The starting design was a 118-residue nanobody (VHH) that had no well-defined position on its target, 5-hydroxyisourate hydrolase from a Chloroflexota bacterium. All structures and outcomes here were computed, and none was confirmed by experiment.

Target sequence: MSTHVLDTGRGAPAAGVHVTLFKLGEDDRPIRLTQALTDDDGRVRDLLERPLSPGTYRLEFSLAGRTVADDTDDQFFRRLSIDLRIDDASRSYHVPLLVAPFSMTTYRGS

Starting nanobody: QVKLEESGGGLVQAGGSLRLSCAASGRTFSIYIMGWFRQTPGKERELVAAIIFENGSTHYADSVKGRFTISRDNAKSTVYLQMNSLKPEDTAVYYCAAFDISEFKFYWGPGTQVTVSS

Computed backbone of the complex, before any changes:
């Protein structure tokens, strides 16, 4: 699983964004699998270095307290959590995030 | 690729108006956001105005709100920035930018100089 975070407000990659992957258990209880920071290009290329098992996962982006535009304590979007159903564990999944002061956009990439 | 071409910059007296245009060409069908940034020497580029192509929603920096208006021509992948009540502090190089959601990438124009004299 990979991601790519771009900051529309700066027109640039969002480096240093904390990204966490959970697997949801029997009662939707999240179990943390891994975490990473986006690199200078705003990427995490392989968030989990082992095959996924089928199930429901949570991909979480922490936007609060990142150093990009950190002089603005009033950043509106603080966190994005996305629950993903993974049926084909042999596939790679790419989930990019476009962040703006006024919107967020995510989709299943290729 | 996407190519951006700005026009309409120049020298204008304080209190005056300019209209910037930016035309996108090439693979434009996946452009999701277009907008304008400006940069003065020694500072980072700042977002001036943006428009989301899907629904026409607009955003403005506080420093230009009420004076500048962004608009688009849906048929031509073209955006305009109407700049009214210009001030010397609006002097900058203005860059058109477009975000292509299918490539997940920003495209930039070469920039156009706007100079507001007192």

Residues are numbered sequentially along each chain, without an antibody numbering scheme. Every swap was made in the binder, and each variant was compared with the baseline, meaning the best design up to that point.

The first variant was Phe104Pro in CDR3, where the phenylalanine had no contacts that could be trusted. Binding was expected to decrease relative to the baseline. The variant also lacked a reliable placement, so contacts could not explain the drop.

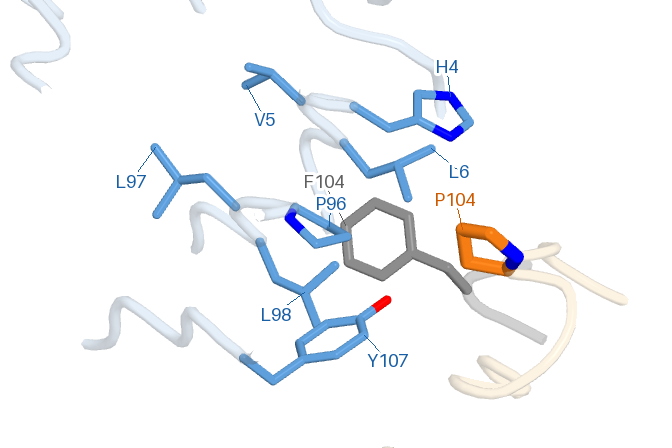
Phe104Pro, with the old side chain in gray, the new one in orange and target residues in blue, including His4, Leu6, Pro96 and Leu98. Only one of the repeated predictions is pictured each time, with dashes for its possible hydrogen bonds; the text follows the consensus of the predictions, so the two can differ.

Phe106Trp enlarged another CDR3 aromatic whose partners were unknown. It was predicted to bind worse. The complex remained too uncertain to show why, and Phe106 stayed.

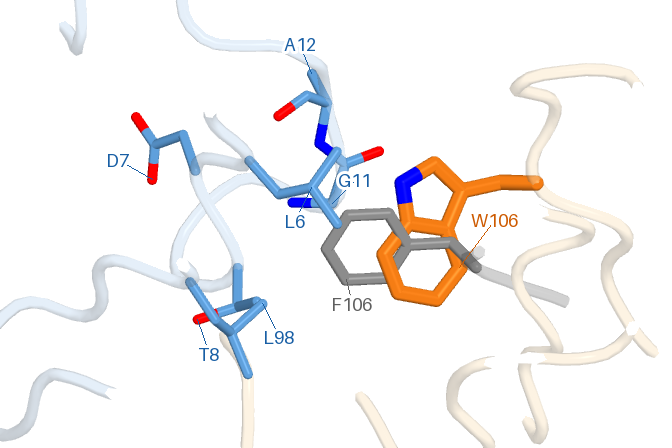
Phe106Trp near target Leu6, Thr8, Gly11 and Ala12.

Next, Ile101Leu was paired with Phe104Pro, again with no dependable contacts for either old residue. The computed outcome was a decline. No clear binding mode emerged, and the pair was dropped.

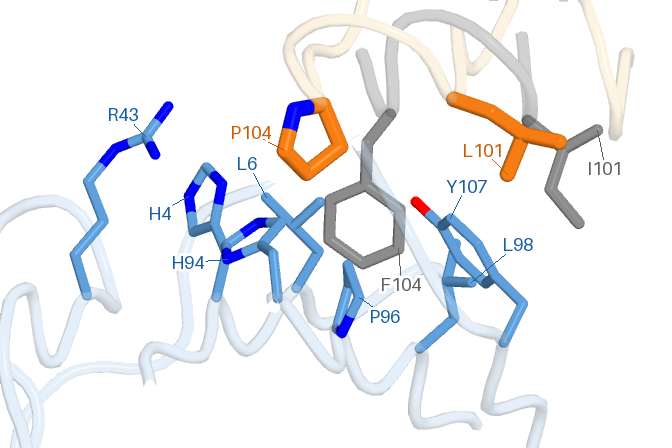
Ile101Leu and Phe104Pro with target residues including His4, Leu6, Leu98 and Tyr107.

Ile101Leu was then tried alone, moving the branch point of a side chain with no established partner. It amounted to a neutral swap for predicted binding. The placement was still unresolved, and the starting design remained the baseline.

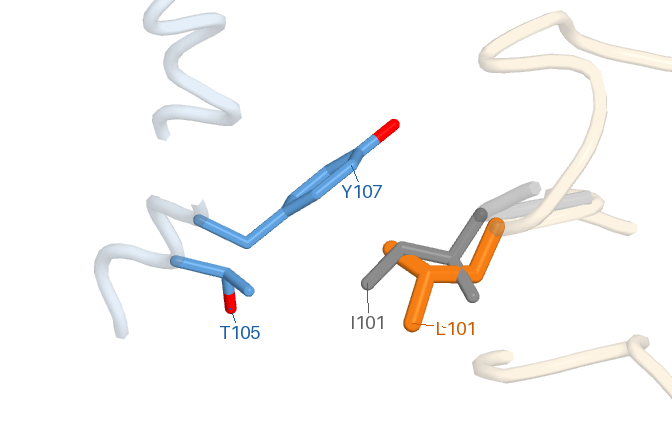
Ile101Leu beside target Thr105 and Tyr107.

His59Phe in CDR2 came together with Phe99Leu and Ile101Leu in CDR3, all at positions without assignable contacts. This variant was predicted to grip the target more tightly and became the baseline.

The nanobody now had a defined position. Its Phe59 lay against target Pro101 and Phe102, its Leu99 met target Leu98, and its Leu101 grazed target Leu98 and Tyr107. Nonpolar side chains meeting a nonpolar surface plausibly helped. Ile101Leu had been neutral alone, which pointed toward the other swaps or the combination.

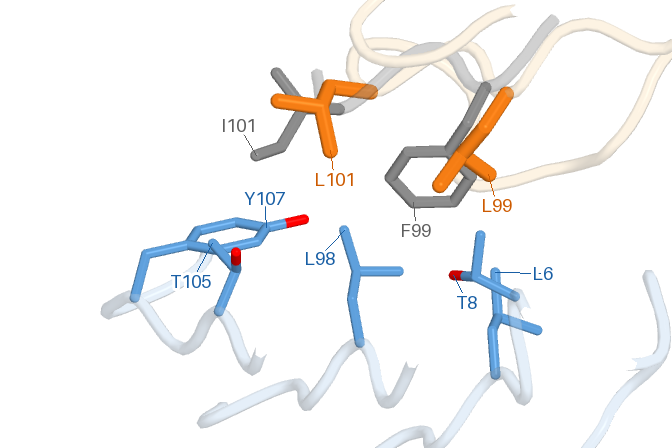
Phe99Leu and Ile101Leu with target Leu6, Thr8, Leu98, Thr105 and Tyr107.

Glu103Asp and Phe104Pro followed in CDR3. Glu103 had no consistent partner, while Phe104 rested on target His4, Leu6, Pro96, Leu98 and Tyr107. The variant showed a gain in predicted affinity, and both swaps were carried forward.

Asp103 formed a salt bridge with target Arg43 and a backbone hydrogen bond to target His94. Pro104 kept all the phenylalanine's partners except Tyr107, and binder Leu99 picked up target Thr8. Proline restricts the backbone and may have helped present the shorter acid to the arginine. Since it had hurt the starting design, any benefit apparently depended on the surrounding swaps.

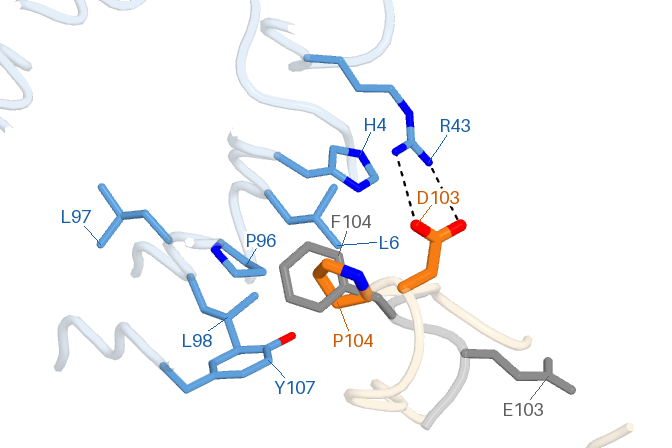
Glu103Asp and Phe104Pro with target residues including His4, Leu6, Arg43 and Pro96.

The next variant combined Phe59Leu, Asp103His and Lys105Val. In the baseline, Phe59 touched target Phe102, Asp103 held target Arg43 and His94, and Lys105 in CDR3 only brushed target Leu6. Binding was expected to fall sharply, so the baseline stood. The nanobody no longer had a reliable placement. Losing the charge opposite the arginine was a plausible cause, though the other swaps could have contributed.

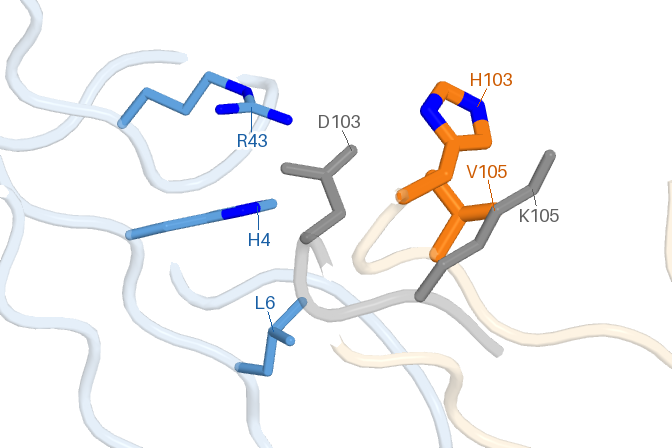
Asp103His and Lys105Val with target His4, Leu6 and Arg43.

Phe59Trp and Leu101Gly changed the ring lying on target Phe102 and the leucine that both leaned on target Tyr107 and made a backbone hydrogen bond to it. This variant was predicted to bind far worse and was discarded. Its position on the target was uncertain. Glycine may have cost packing and loosened CDR3, or tryptophan may have been too bulky.

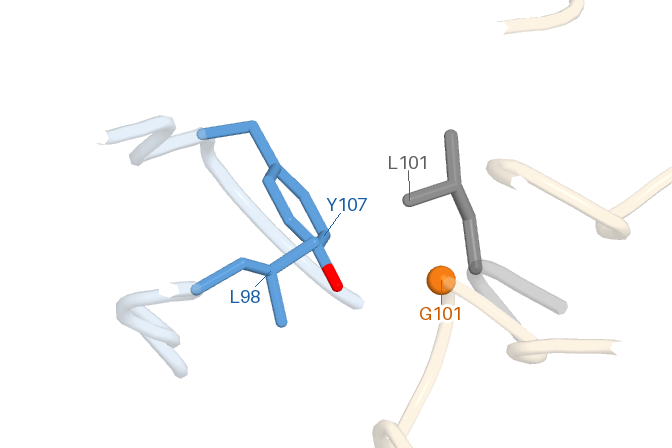
Leu101Gly with target Leu98 and Tyr107.

Thr28Leu in CDR1 and Ser102Ala in CDR3 were tried with the reversal Pro104Phe. Of the old residues, only Pro104 had steady partners: target His4, Leu6, Pro96 and Leu98. The computed result was a decline in binding, and none of the swaps was kept.

Phe104 reached target Tyr107 in place of Leu98, and binder Leu101 lost its backbone hydrogen bond to that tyrosine. Other contacts shifted too, with binder Ile33 gaining target Thr8 and Phe102 while binder Phe37 lost target Gly11. This suggested that proline suited this arrangement of the loop, although the reversal was not isolated.

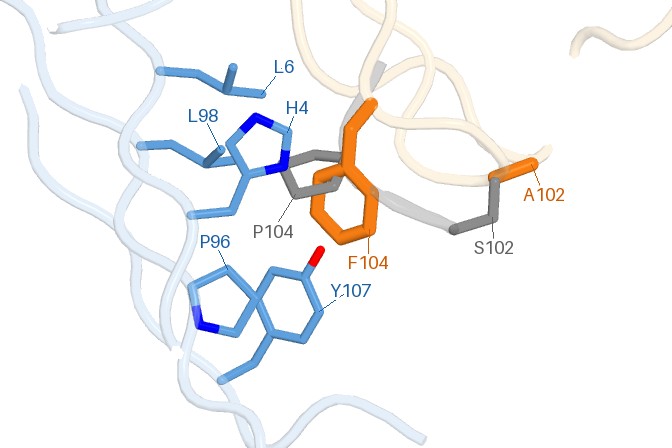
Pro104Phe and Ser102Ala with target His4, Leu6, Pro96, Leu98 and Tyr107.

Ile33Met in CDR1 and Glu54Val in CDR2 replaced two residues with no lasting target contact. The modelled grip tightened, making this the new baseline. Met33 settled against target Thr8, while Val54 still had no steady partner. Binder Pro104 gained a backbone hydrogen bond to target His4, and binder Phe37 lost touch with target Gly9. Methionine's longer, flexible chain may have bridged a gap to the target loop, but an effect of removing the Glu54 charge could not be excluded.

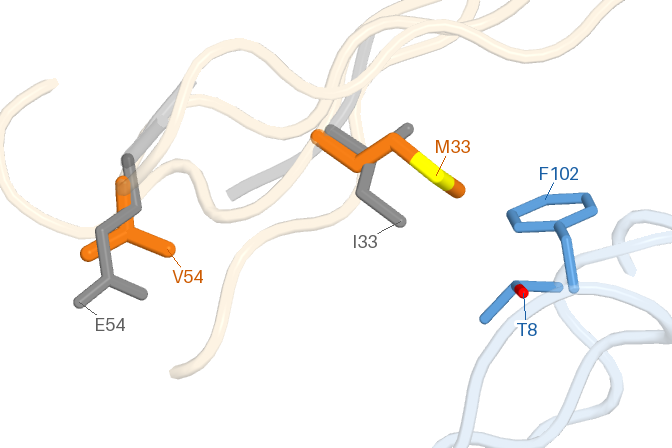
Ile33Met and Glu54Val with target Thr8 and Phe102.

Asp103Trp, Lys105Val and Phe106Ser were then made together. Asp103 had been bonded to target His4, Arg43 and His94, Lys105 skimmed target Leu6, and Phe106 covered target Leu6, Thr8, Gly11 and Ala12. The variant showed a large loss in predicted affinity and was set aside. It had no trustworthy placement, perhaps because a salt bridge and a broad aromatic contact had been removed at once.

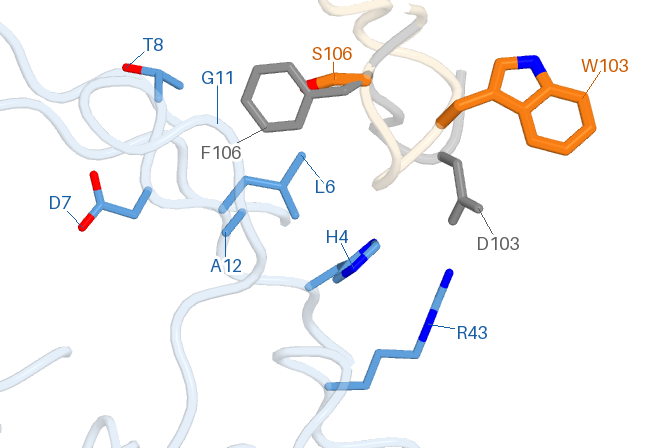
Asp103Trp and Phe106Ser laid onto the earlier design's pose, with target residues including His4, Leu6, Thr8 and Arg43.

Asp103Ser and Phe106Tyr again changed the acid facing target Arg43 and the ring lying across target Leu6 and the adjoining loop. Binding was expected to decrease steeply, leaving the baseline unchanged.

Binder Ser103 kept the backbone hydrogen bond to target His94 but lost the salt bridge and the hydrogen bond to target His4. Binder Pro104 also lost its bond to that histidine. Tyr106 hydrogen bonded to the backbone of target Thr8, yet its packing shrank to target Gly11 alone. The new hydrogen bond apparently could not repay the lost charge pairing and nonpolar contact, though each swap's share was unknown.

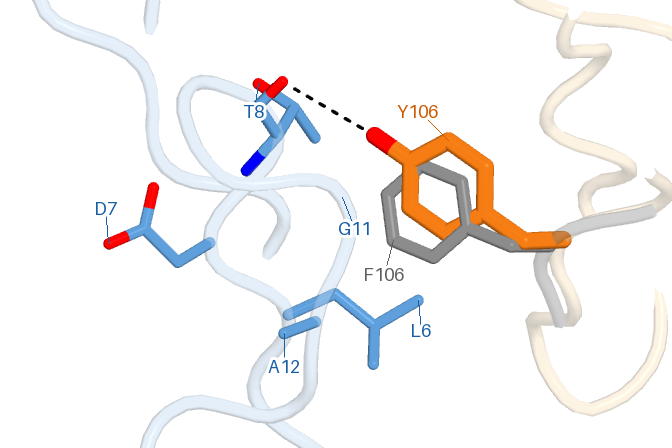
Phe106Tyr with target Leu6, Asp7, Thr8, Gly11 and Ala12.

Ile31Val trimmed a CDR1 residue that had no regular contact with the target. It was predicted to bind about the same and was not kept. Valine found no partner either, consistent with a position outside the interface.

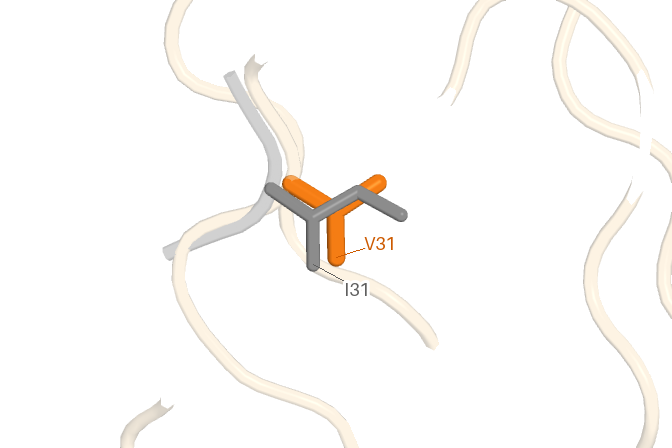
Ile31Val, with no target residue close enough to be drawn.

Leu99Val shortened the CDR3 side chain resting on target Thr8 and Leu98. The computed outcome was an improvement, and this variant became the baseline. Valine kept both partners, while binder Phe37 regained target Gly9 and binder Ile52 reached target Phe102. The smaller residue may have let neighbouring parts of the nanobody sit closer, a reading that also fitted the earlier variant containing Phe99Leu.

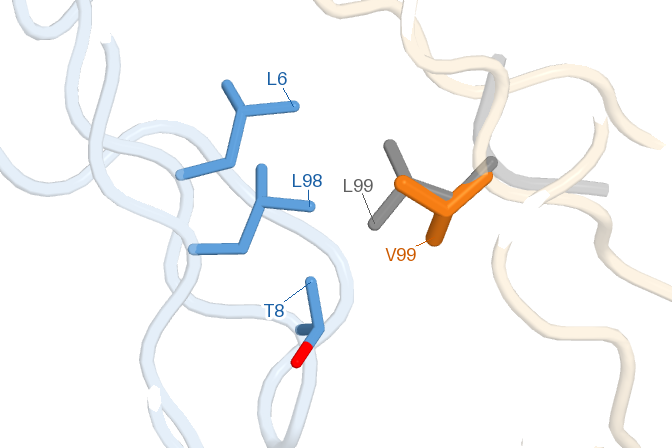
Leu99Val with target Leu6, Thr8 and Leu98.

Phe59His restored the original CDR2 residue where phenylalanine lay against target Phe102. The swap was roughly neutral for predicted binding, so Phe59 stayed. Histidine made the same contact, suggesting that either ring served and that His59Phe had probably not driven the earlier gain.

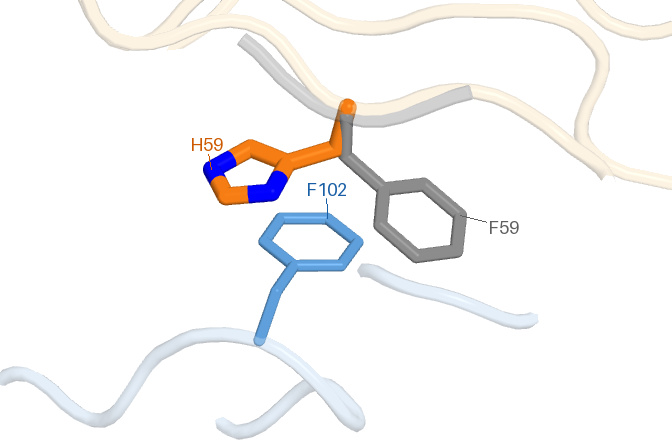
Phe59His beside target Phe102.

Thr28Ile replaced a CDR1 threonine that had no stable target partner. Predicted affinity was about level with the baseline, and the swap was not adopted. Isoleucine did not engage the target either, so its extra nonpolar surface presumably went unused.

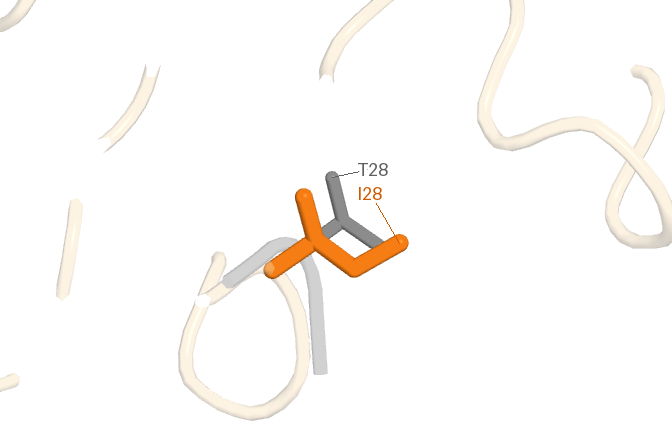
Thr28Ile, with no target residue near enough to be shown.

The best design overall carried Ile33Met, Glu54Val, His59Phe, Phe99Val, Ile101Leu, Glu103Asp and Phe104Pro. It was predicted to bind far better than the start, with moderate confidence in the modelled interface.

Final nanobody: QVKLEESGGGLVQAGGSLRLSCAASGRTFSIYMMGWFRQTPGKERELVAAIIFVNGSTFYADSVKGRFTISRDNAKSTVYLQMNSLKPEDTAVYYCAAVDLSDPKFYWGPGTQVTVSS

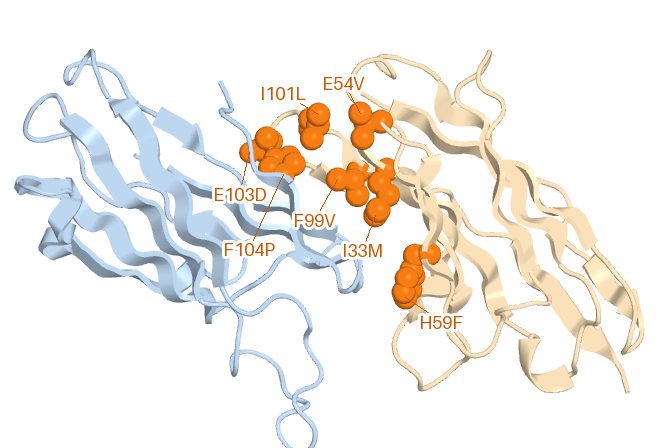
The whole final complex, with the target in pale blue, the binder in pale orange and side chains that differ from the start as orange spheres.

Taken together, the predictions favored a binder anchored through CDR3, with one charge pair amid mostly nonpolar packing. Asp103 paired with target Arg43 and hydrogen bonded to target His4 and His94. Beside it, Pro104 fitted against target His4, Leu6, Pro96 and Leu98, though proline was favored only alongside other swaps. The remaining CDR3 contacts came from a compact Val99 on target Thr8 and Leu98, an aliphatic Leu101 on target Tyr107, and the nonpolar ring of Phe106 across target Leu6, Thr8, Gly11 and Ala12.

Around that core, binder Met33, Leu47, Ile52 and a phenylalanine or histidine at 59 gathered on target Phe102. Binder Tyr32 hydrogen bonded to target Ser103 and Thr105, while the framework aromatics Phe37 and Trp108 lay along the target's Gly9 to Gly11 stretch. Of these supporting positions, only 33 and 59 were varied.

The predictions disfavored variants that removed the acid at binder position 103, put serine or tyrosine at 106, or combined glycine at 101 with tryptophan at 59, although all that evidence came from grouped swaps. Tryptophan at 106 was disfavored on its own in the starting design, and single swaps at the outlying positions 28 and 31 offered no predicted gain.